# Swapping side chains on a minibinder against a Pelotomaculum hydrogenase regulator

The site on this iron-only hydrogenase system regulator from Pelotomaculum poses a mixed chemical problem. Strand backbone lies beside a helix, and greasy side chains sit among polar and charged ones, so a binder must cover hydrophobic surface without stranding groups that would otherwise bond to water.

Target sequence: MEKHVCIIGILVNQKSENAPKVQQILTKYGSLILLRSGIPYSKCDRGIINLTVEATPDELDCMTKELSSITDIISKSMILANDANQLQICSL

Starting binder, 91 residues: DNFLWSFADVLDFIRSTHKRLGRPQEVEIYPDEESKLEFLIIRIKKNEDGSYNVIAIYKTKGEEPKKKPVKLKSLEDLFEFLDDLFEELFQ

Predicted starting complex, target first:
């Protein structure tokens, strides 16, 4: 099963009751996440989370569907590569 | 101070990556402009022998960027290192 490399951007309102659910999903799928970063826009109570994810299509579908199910957030994703195993060979 | 990255979230993220071998995991924190810290980047690689290679890269306002490479024997040592680092940088 080939793994894909995908980027995911998330805009979160930190005063939303649903903001902790985002953190729970990221922890749940943490083994798929190669990079996790956050940038605050605290004066408007928001933040952006950026992820680089390496996962099978089924894993990506599950993760992105869970993120999309949360009201009050915006999530966007883009697949950059369809063969993460070839990229991993280059990372030595 | 940085609502996107609590210490517990960083630890849970690290625990969930324990099955990956030989690949970096990276966490980046960009605090509010009122913070003395401009950024903190933590790169974590779990080795086949169960140890961790960690690089912390950070910059405090008015200072040069710093780079702290460490090798830690266990997950417990990694948690202690991270706790000490956050105390140093966030109070």

All structures here are models, and each statement about binding comes from a computed assessment of the interface rather than an experiment. At the start, the binder's first strand pairs with the target's L34–G38 strand, its first helix lies against target Q23 and G30, and loops flank both. Each design applies swaps to the incumbent, the best binder so far. Target residues are labelled as such; all others are the binder's.

## Design 1: R23I and I29S

Loop residue R23 forms a salt bridge with target E54, while I29, on the first strand, grazes target G38. If these swaps are introduced, binding is predicted to weaken sharply. No reliable pose emerges. Isoleucine cannot pair with a carboxylate, but the smaller side chain at 29 may share the blame.

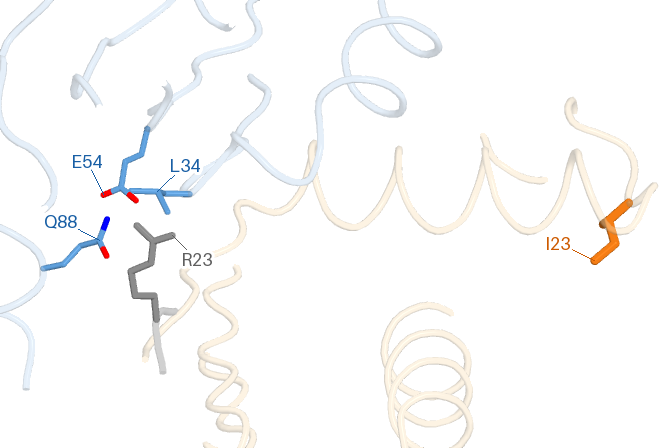
R23I overlaid on the earlier pose near target L34, E54 and Q88, with the old side chain gray, the new one orange and target residues blue. Here and below, any dashes link polar atoms that lie close in one sampled model; the text follows the consensus of the predictions, so the two can differ.

## Design 2: D9S and Y30S

D9, in the first helix, rests against target Q23, and strand residue Y30 lightly touches target G38, I39 and P40. This variant is predicted to bind less tightly than the incumbent. Its placement is uncertain. Both swaps shrink side chains, so lost surface coverage is a plausible cause.

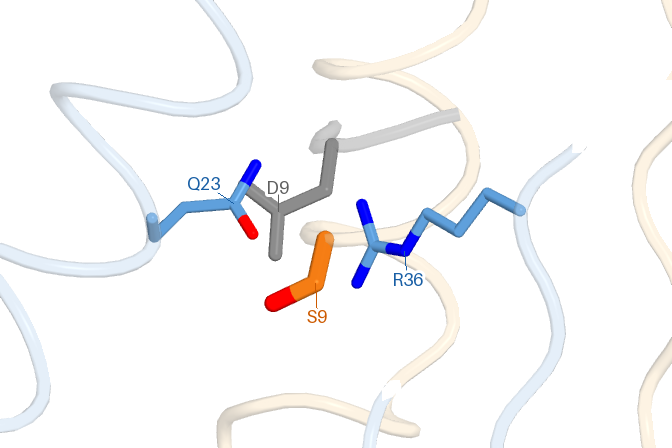
D9S with target Q23 and R36.

## Design 3: R23H and P31V

R23 pairs with target E54, and P31 brushes target P40 from the first strand. The two swaps are expected to weaken binding. The model finds no dependable pose. Shorter and mostly neutral, histidine is probably a poor substitute in a salt bridge, though P31V is not tested separately.

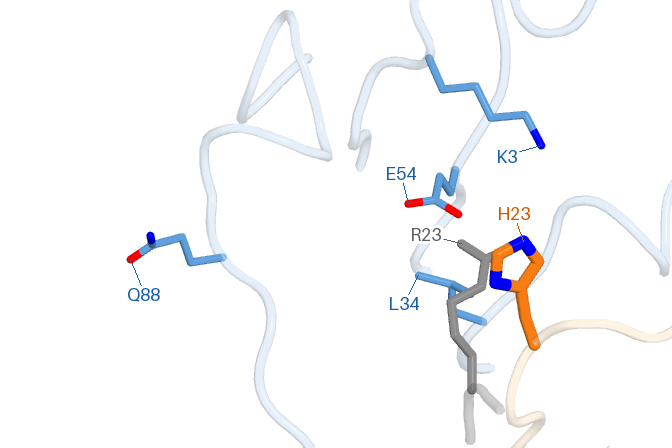
R23H with target K3, L34, E54 and Q88.

## Design 4: R23D

This swap reverses the charge facing target E54. After R23D, the binder is predicted to bind more loosely. Again the pose is unresolved, but now a single swap is responsible. Like the isoleucine and histidine results, this suggests that the site favors a long, positive side chain here.

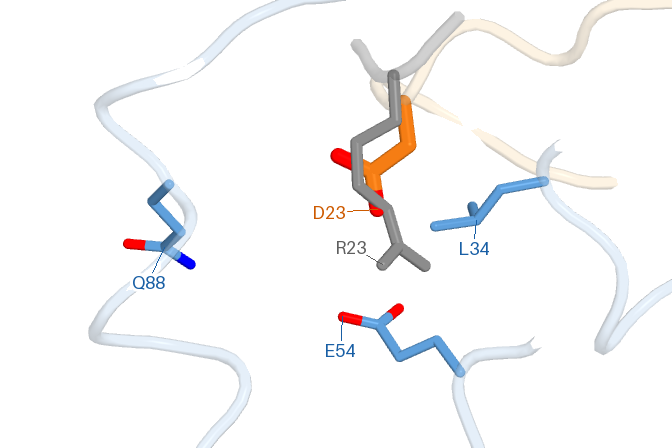
R23D with target L34, E54 and Q88.

## Design 5: F3N and I29Q

F3, in the N-terminal loop, lies against target Q14, P40 and G47; I29 skims target G38. The change hurts predicted binding badly. No trustworthy pose remains. Losing the aromatic ring could uncover the patch around target P40, but the two effects cannot be separated.

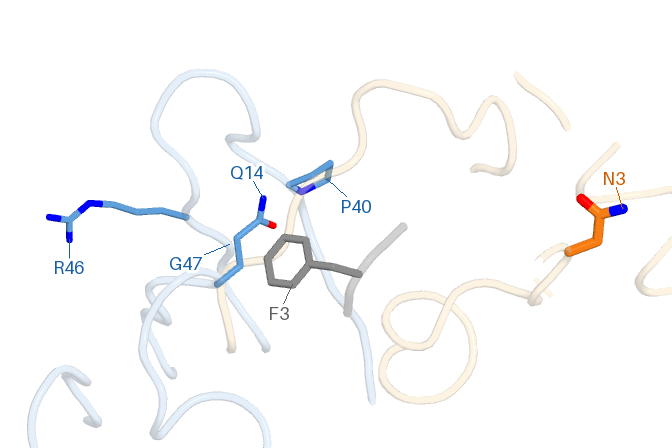
F3N overlaid on the earlier pose near target Q14, P40, R46 and G47.

## Design 6: E26N and D32A

Strand residue E26 makes backbone hydrogen bonds with target L34 and R36 and leans on target L35. Loop residue D32 contacts target P40 and hydrogen-bonds to target S42. Logged both swaps; predicted affinity worsens. The pose is in doubt. Alanine has no side-chain acceptor, and asparagine tends to suit strands poorly, so either could contribute.

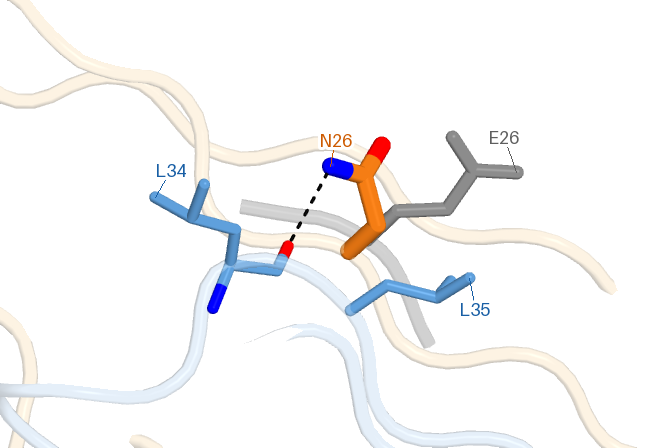
E26N with target L34 and L35.

## Design 7: E26R and P31G

E26 pairs with the target strand and covers target L35, while P31 just reaches target P40. With these swaps, binding is predicted to improve, and both enter the incumbent. R26 retains the same backbone bonds and packing, G31 still grazes target P40, and R20 stops packing on target S31. These contacts do not explain the gain, but they show that the modelled strand pairing survives a charge reversal.

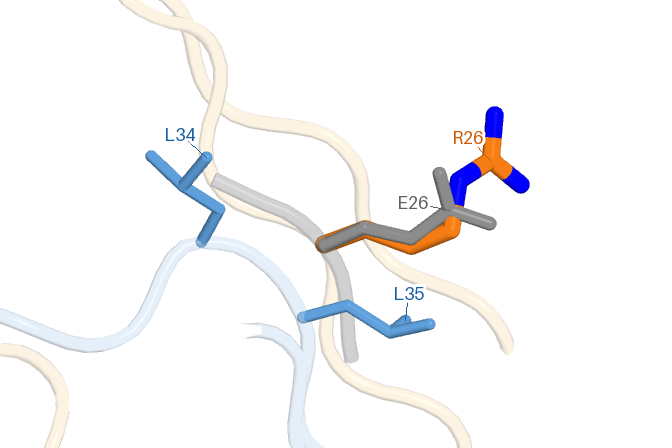
E26R with target L34 and L35.

## Design 8: F3Y and R20Y

In the incumbent, F3 sits on target G47. Loop residue R20 hydrogen-bonds to the target S31 backbone, touches target L34 and forms a salt bridge with target E54. The variant's modelled binding is weaker than the incumbent's. Y3 makes no lasting contact. Y20 bonds to and packs on target S31 but loses the other two partners. W5 gains contacts with target Q23, S37 and G38, apparently too little to compensate.

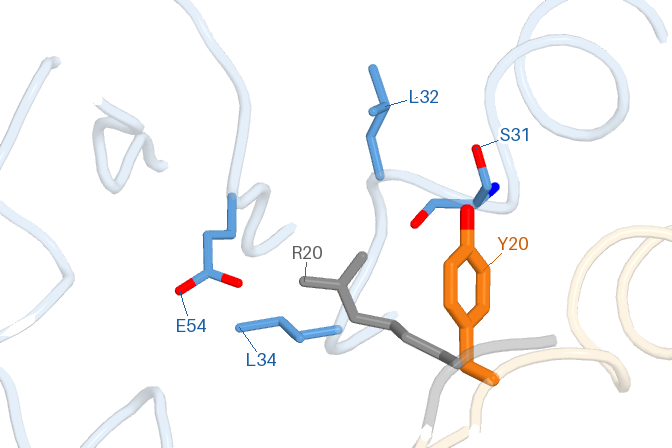
R20Y with target S31, L32, L34 and E54.

## Design 9: R20I

R20 still links target S31, L34 and E54. R20I is expected to weaken binding greatly. The binder has no convincing pose. A short, branched hydrocarbon can neither donate a hydrogen bond nor balance an acid, which probably accounts for the loss.

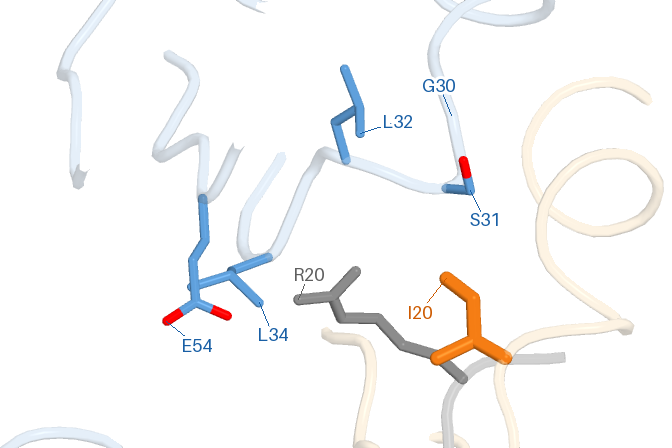
R20I with target G30, S31, L32, L34 and E54.

## Design 10: Q25L and E87S

Q25, on the first strand, lightly touches target I33 and L34. E87, in the second helix, has no regular target partner. After these swaps, the binder is predicted to bind tighter, and both are kept. The new residues make no additional contacts, but F13 now packs on target L26, and R20 on target S31. Leucine may suit its greasy neighbors better, although neither swap is isolated.

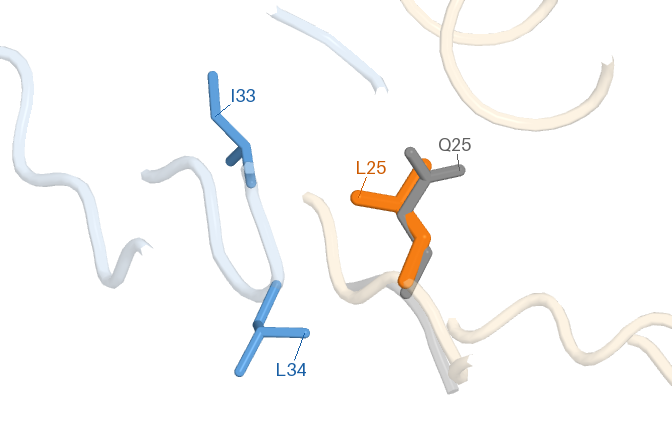
Q25L with target I33 and L34.

## Design 11: R20Q

In the current incumbent's model, R20 simply packs on target S31. The R20Q change hurts predicted binding. Q20 scarcely reaches that serine, while R23 picks up a hydrogen bond to its backbone and contact with target L34. Polarity alone seems insufficient at 20; arginine's reach or charge probably matters too.

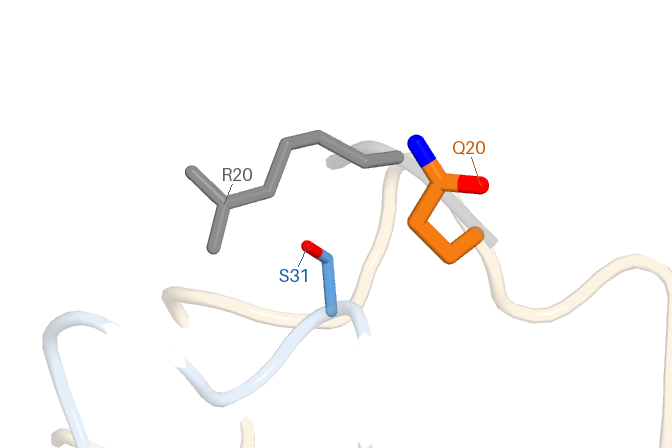
R20Q beside target S31, with the old binder overlaid on the new pose.

## Design 12: L4E and R20I

Loop residue L4 covers target G38, I39 and G47, and R20 rests on target S31. Logged this pair; computed affinity falls. E4 keeps target G47 and hydrogen-bonds to the target I48 backbone but gives up the other two contacts. I20 still touches target S31. A carboxylate may fit this nonpolar patch poorly, but R20I was already unfavorable alone on an earlier incumbent.

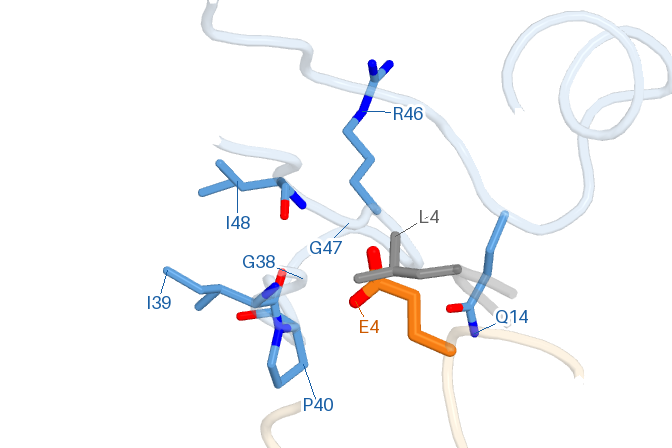
L4E with target Q14, G38, I39, P40, R46, G47 and I48.

## Design 13: A56V

A56 lies on the third strand, with no persistent target contact. If valine replaces it, binding is predicted to improve, and the swap is carried forward. V56 is also out of contact. Valine generally favors strands and may steady the binder's fold, but the interface offers no direct explanation.

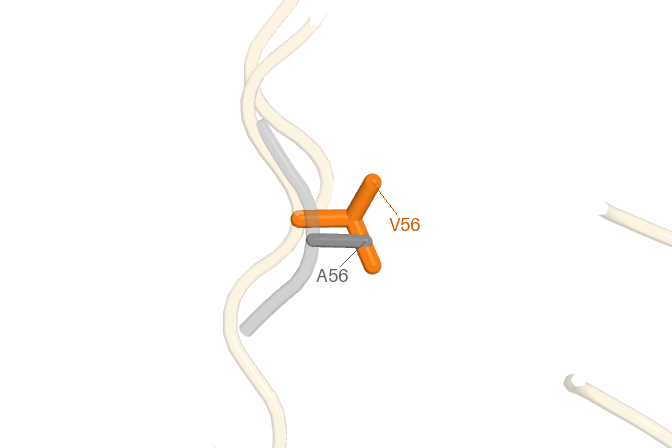
A56V, with no target residue close enough to draw.

## Design 14: V27I

V27, on the pairing strand, only brushes target R36. The V27I variant is predicted to bind less tightly than the incumbent. I27 makes the same faint contact, leaving the loss unexplained. There may be little room for the extra carbon within the binder.

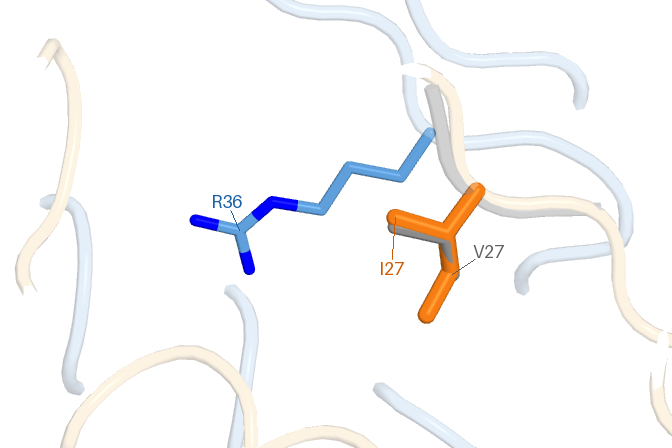
V27I with target R36.

## Design 15: L25W and V27W

L25 now packs on target L34, and V27 grazes target R36. The two tryptophans are expected to weaken binding substantially. They pack on those same partners, and L4 gains a backbone hydrogen bond to target Q23. However, E28 loses its hydrogen bond to target S37, R20 its packing on target S31, and D32 its packing on target S42. The added bulk seems to disturb the fit along the strand and its flanking loops.

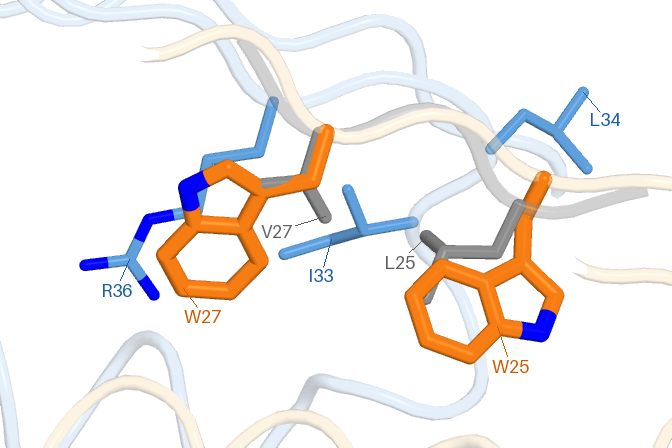
L25W and V27W with target I33, L34 and R36.

## Design 16: N2G, D9E, T17A and I29N

N2, in the N-terminal loop, touches target S42. Helix residues D9 and T17 lie against target Q23 and G30 respectively, and I29 skims target G38. After all four swaps, the binder is expected to bind tighter, so the set joins the incumbent. G2 just reaches target P40, and the other three keep their partners. L4 gains packing on target I39 and P40, and R20 hydrogen-bonds to the target S31 backbone. A more flexible terminus may help L4 settle, but no swap earns individual credit. N29 also shows that a polar residue here need not have caused the earlier losses.

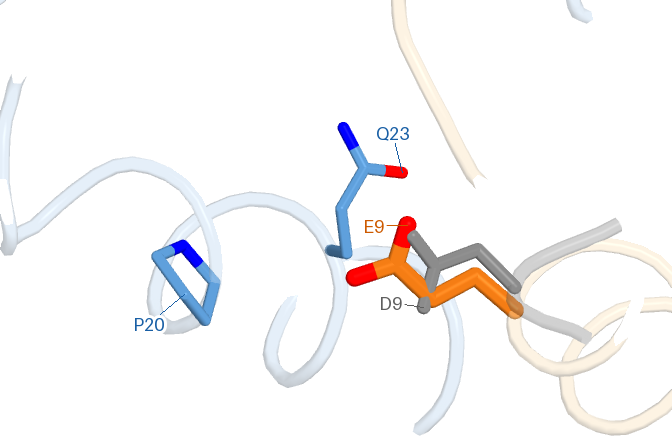
D9E with target P20 and Q23.

## Design 17: V10E and S35A

Neither V10, in the first helix, nor loop residue S35 makes a sustained target contact. The change hurts predicted binding severely. The new residues make none either, yet the pose shifts: W5 leaves target S37, E9 leaves target Q23, and F13 leaves target G30. A charge at 10 may disrupt the packing that positions the helix, though S35A could contribute.

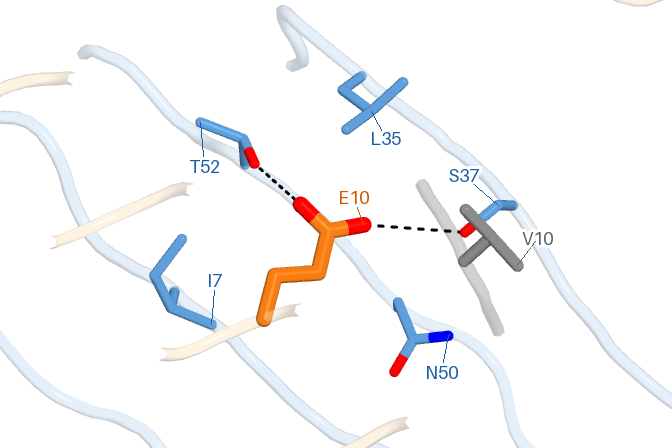
V10E with target I7, L35, S37, N50 and T52, the old binder overlaid on the new pose.

## Design 18: R23K, R26K, V27A and E28R

R23 packs on target L34, pairs with target E54 and hydrogen-bonds to target Q88. R26 and E28 bond to the target strand's backbone and cover target L35; E28 also hydrogen-bonds to target S37. V27 brushes target R36. Logged all four; predicted affinity drops steeply. No credible pose is found. Lysine preserves charge but lacks arginine's spread of hydrogen-bond donors, alanine removes bulk, and R28 reverses a charge, so several causes are possible.

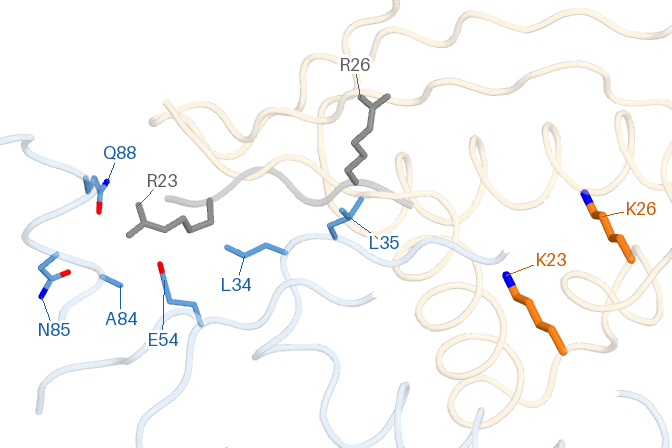
R23K and R26K overlaid on the earlier pose near target L34, L35, E54, A84, N85 and Q88.

## What this target wants

The best binder is design 16, which carries N2G, D9E, T17A, Q25L, E26R, I29N, P31G, A56V and E87S. It is predicted to bind far better than the start, with a confidently modelled interface.

Final sequence: DGFLWSFAEVLDFIRSAHKRLGRPLRVENYGDEESKLEFLIIRIKKNEDGSYNVIVIYKTKGEEPKKKPVKLKSLEDLFEFLDDLFSELFQ

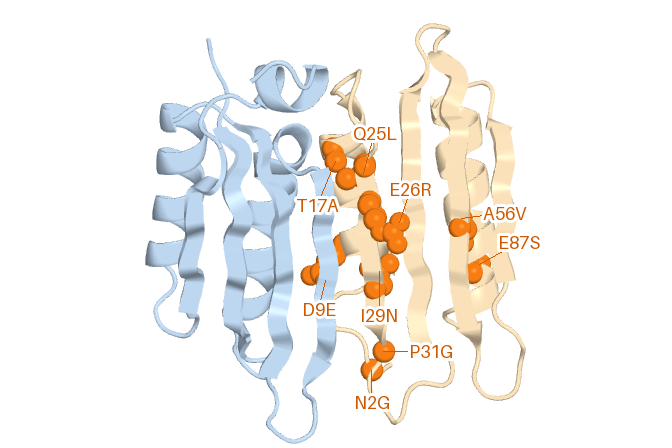
The final complex, with the target pale blue, the binder pale orange and side chains that differ from the start as orange spheres.

The predictions favor a binder strand paired with target L34, R36 and G38 through the backbone of residues 26, 28 and 30. Long side chains at 26 and 28 cover target L35, while E28 and D32 offer hydrogen bonds to target S37 and S42.

They also favor arginine at both 20 and 23, the first reaching the target S31 backbone and the second engaging target E54 and Q88. Every design replacing either is predicted to bind worse, including single swaps at each position.

Hydrophobic coverage completes the modelled interface: L4 over target I39 and P40, W5 against target Q23 and I49, and F13 against target L26, G30 and I33. W5 and F13 are never swapped, so their importance is inferred from contacts alone.

The predictions argue against replacing V27 and, less certainly because the swaps came in pairs, against tryptophan at 25, a charge at 4 or 10, or stripping the side chains at 3, 30 and 32. Positions that barely meet the target, or miss it altogether, can still change predicted binding.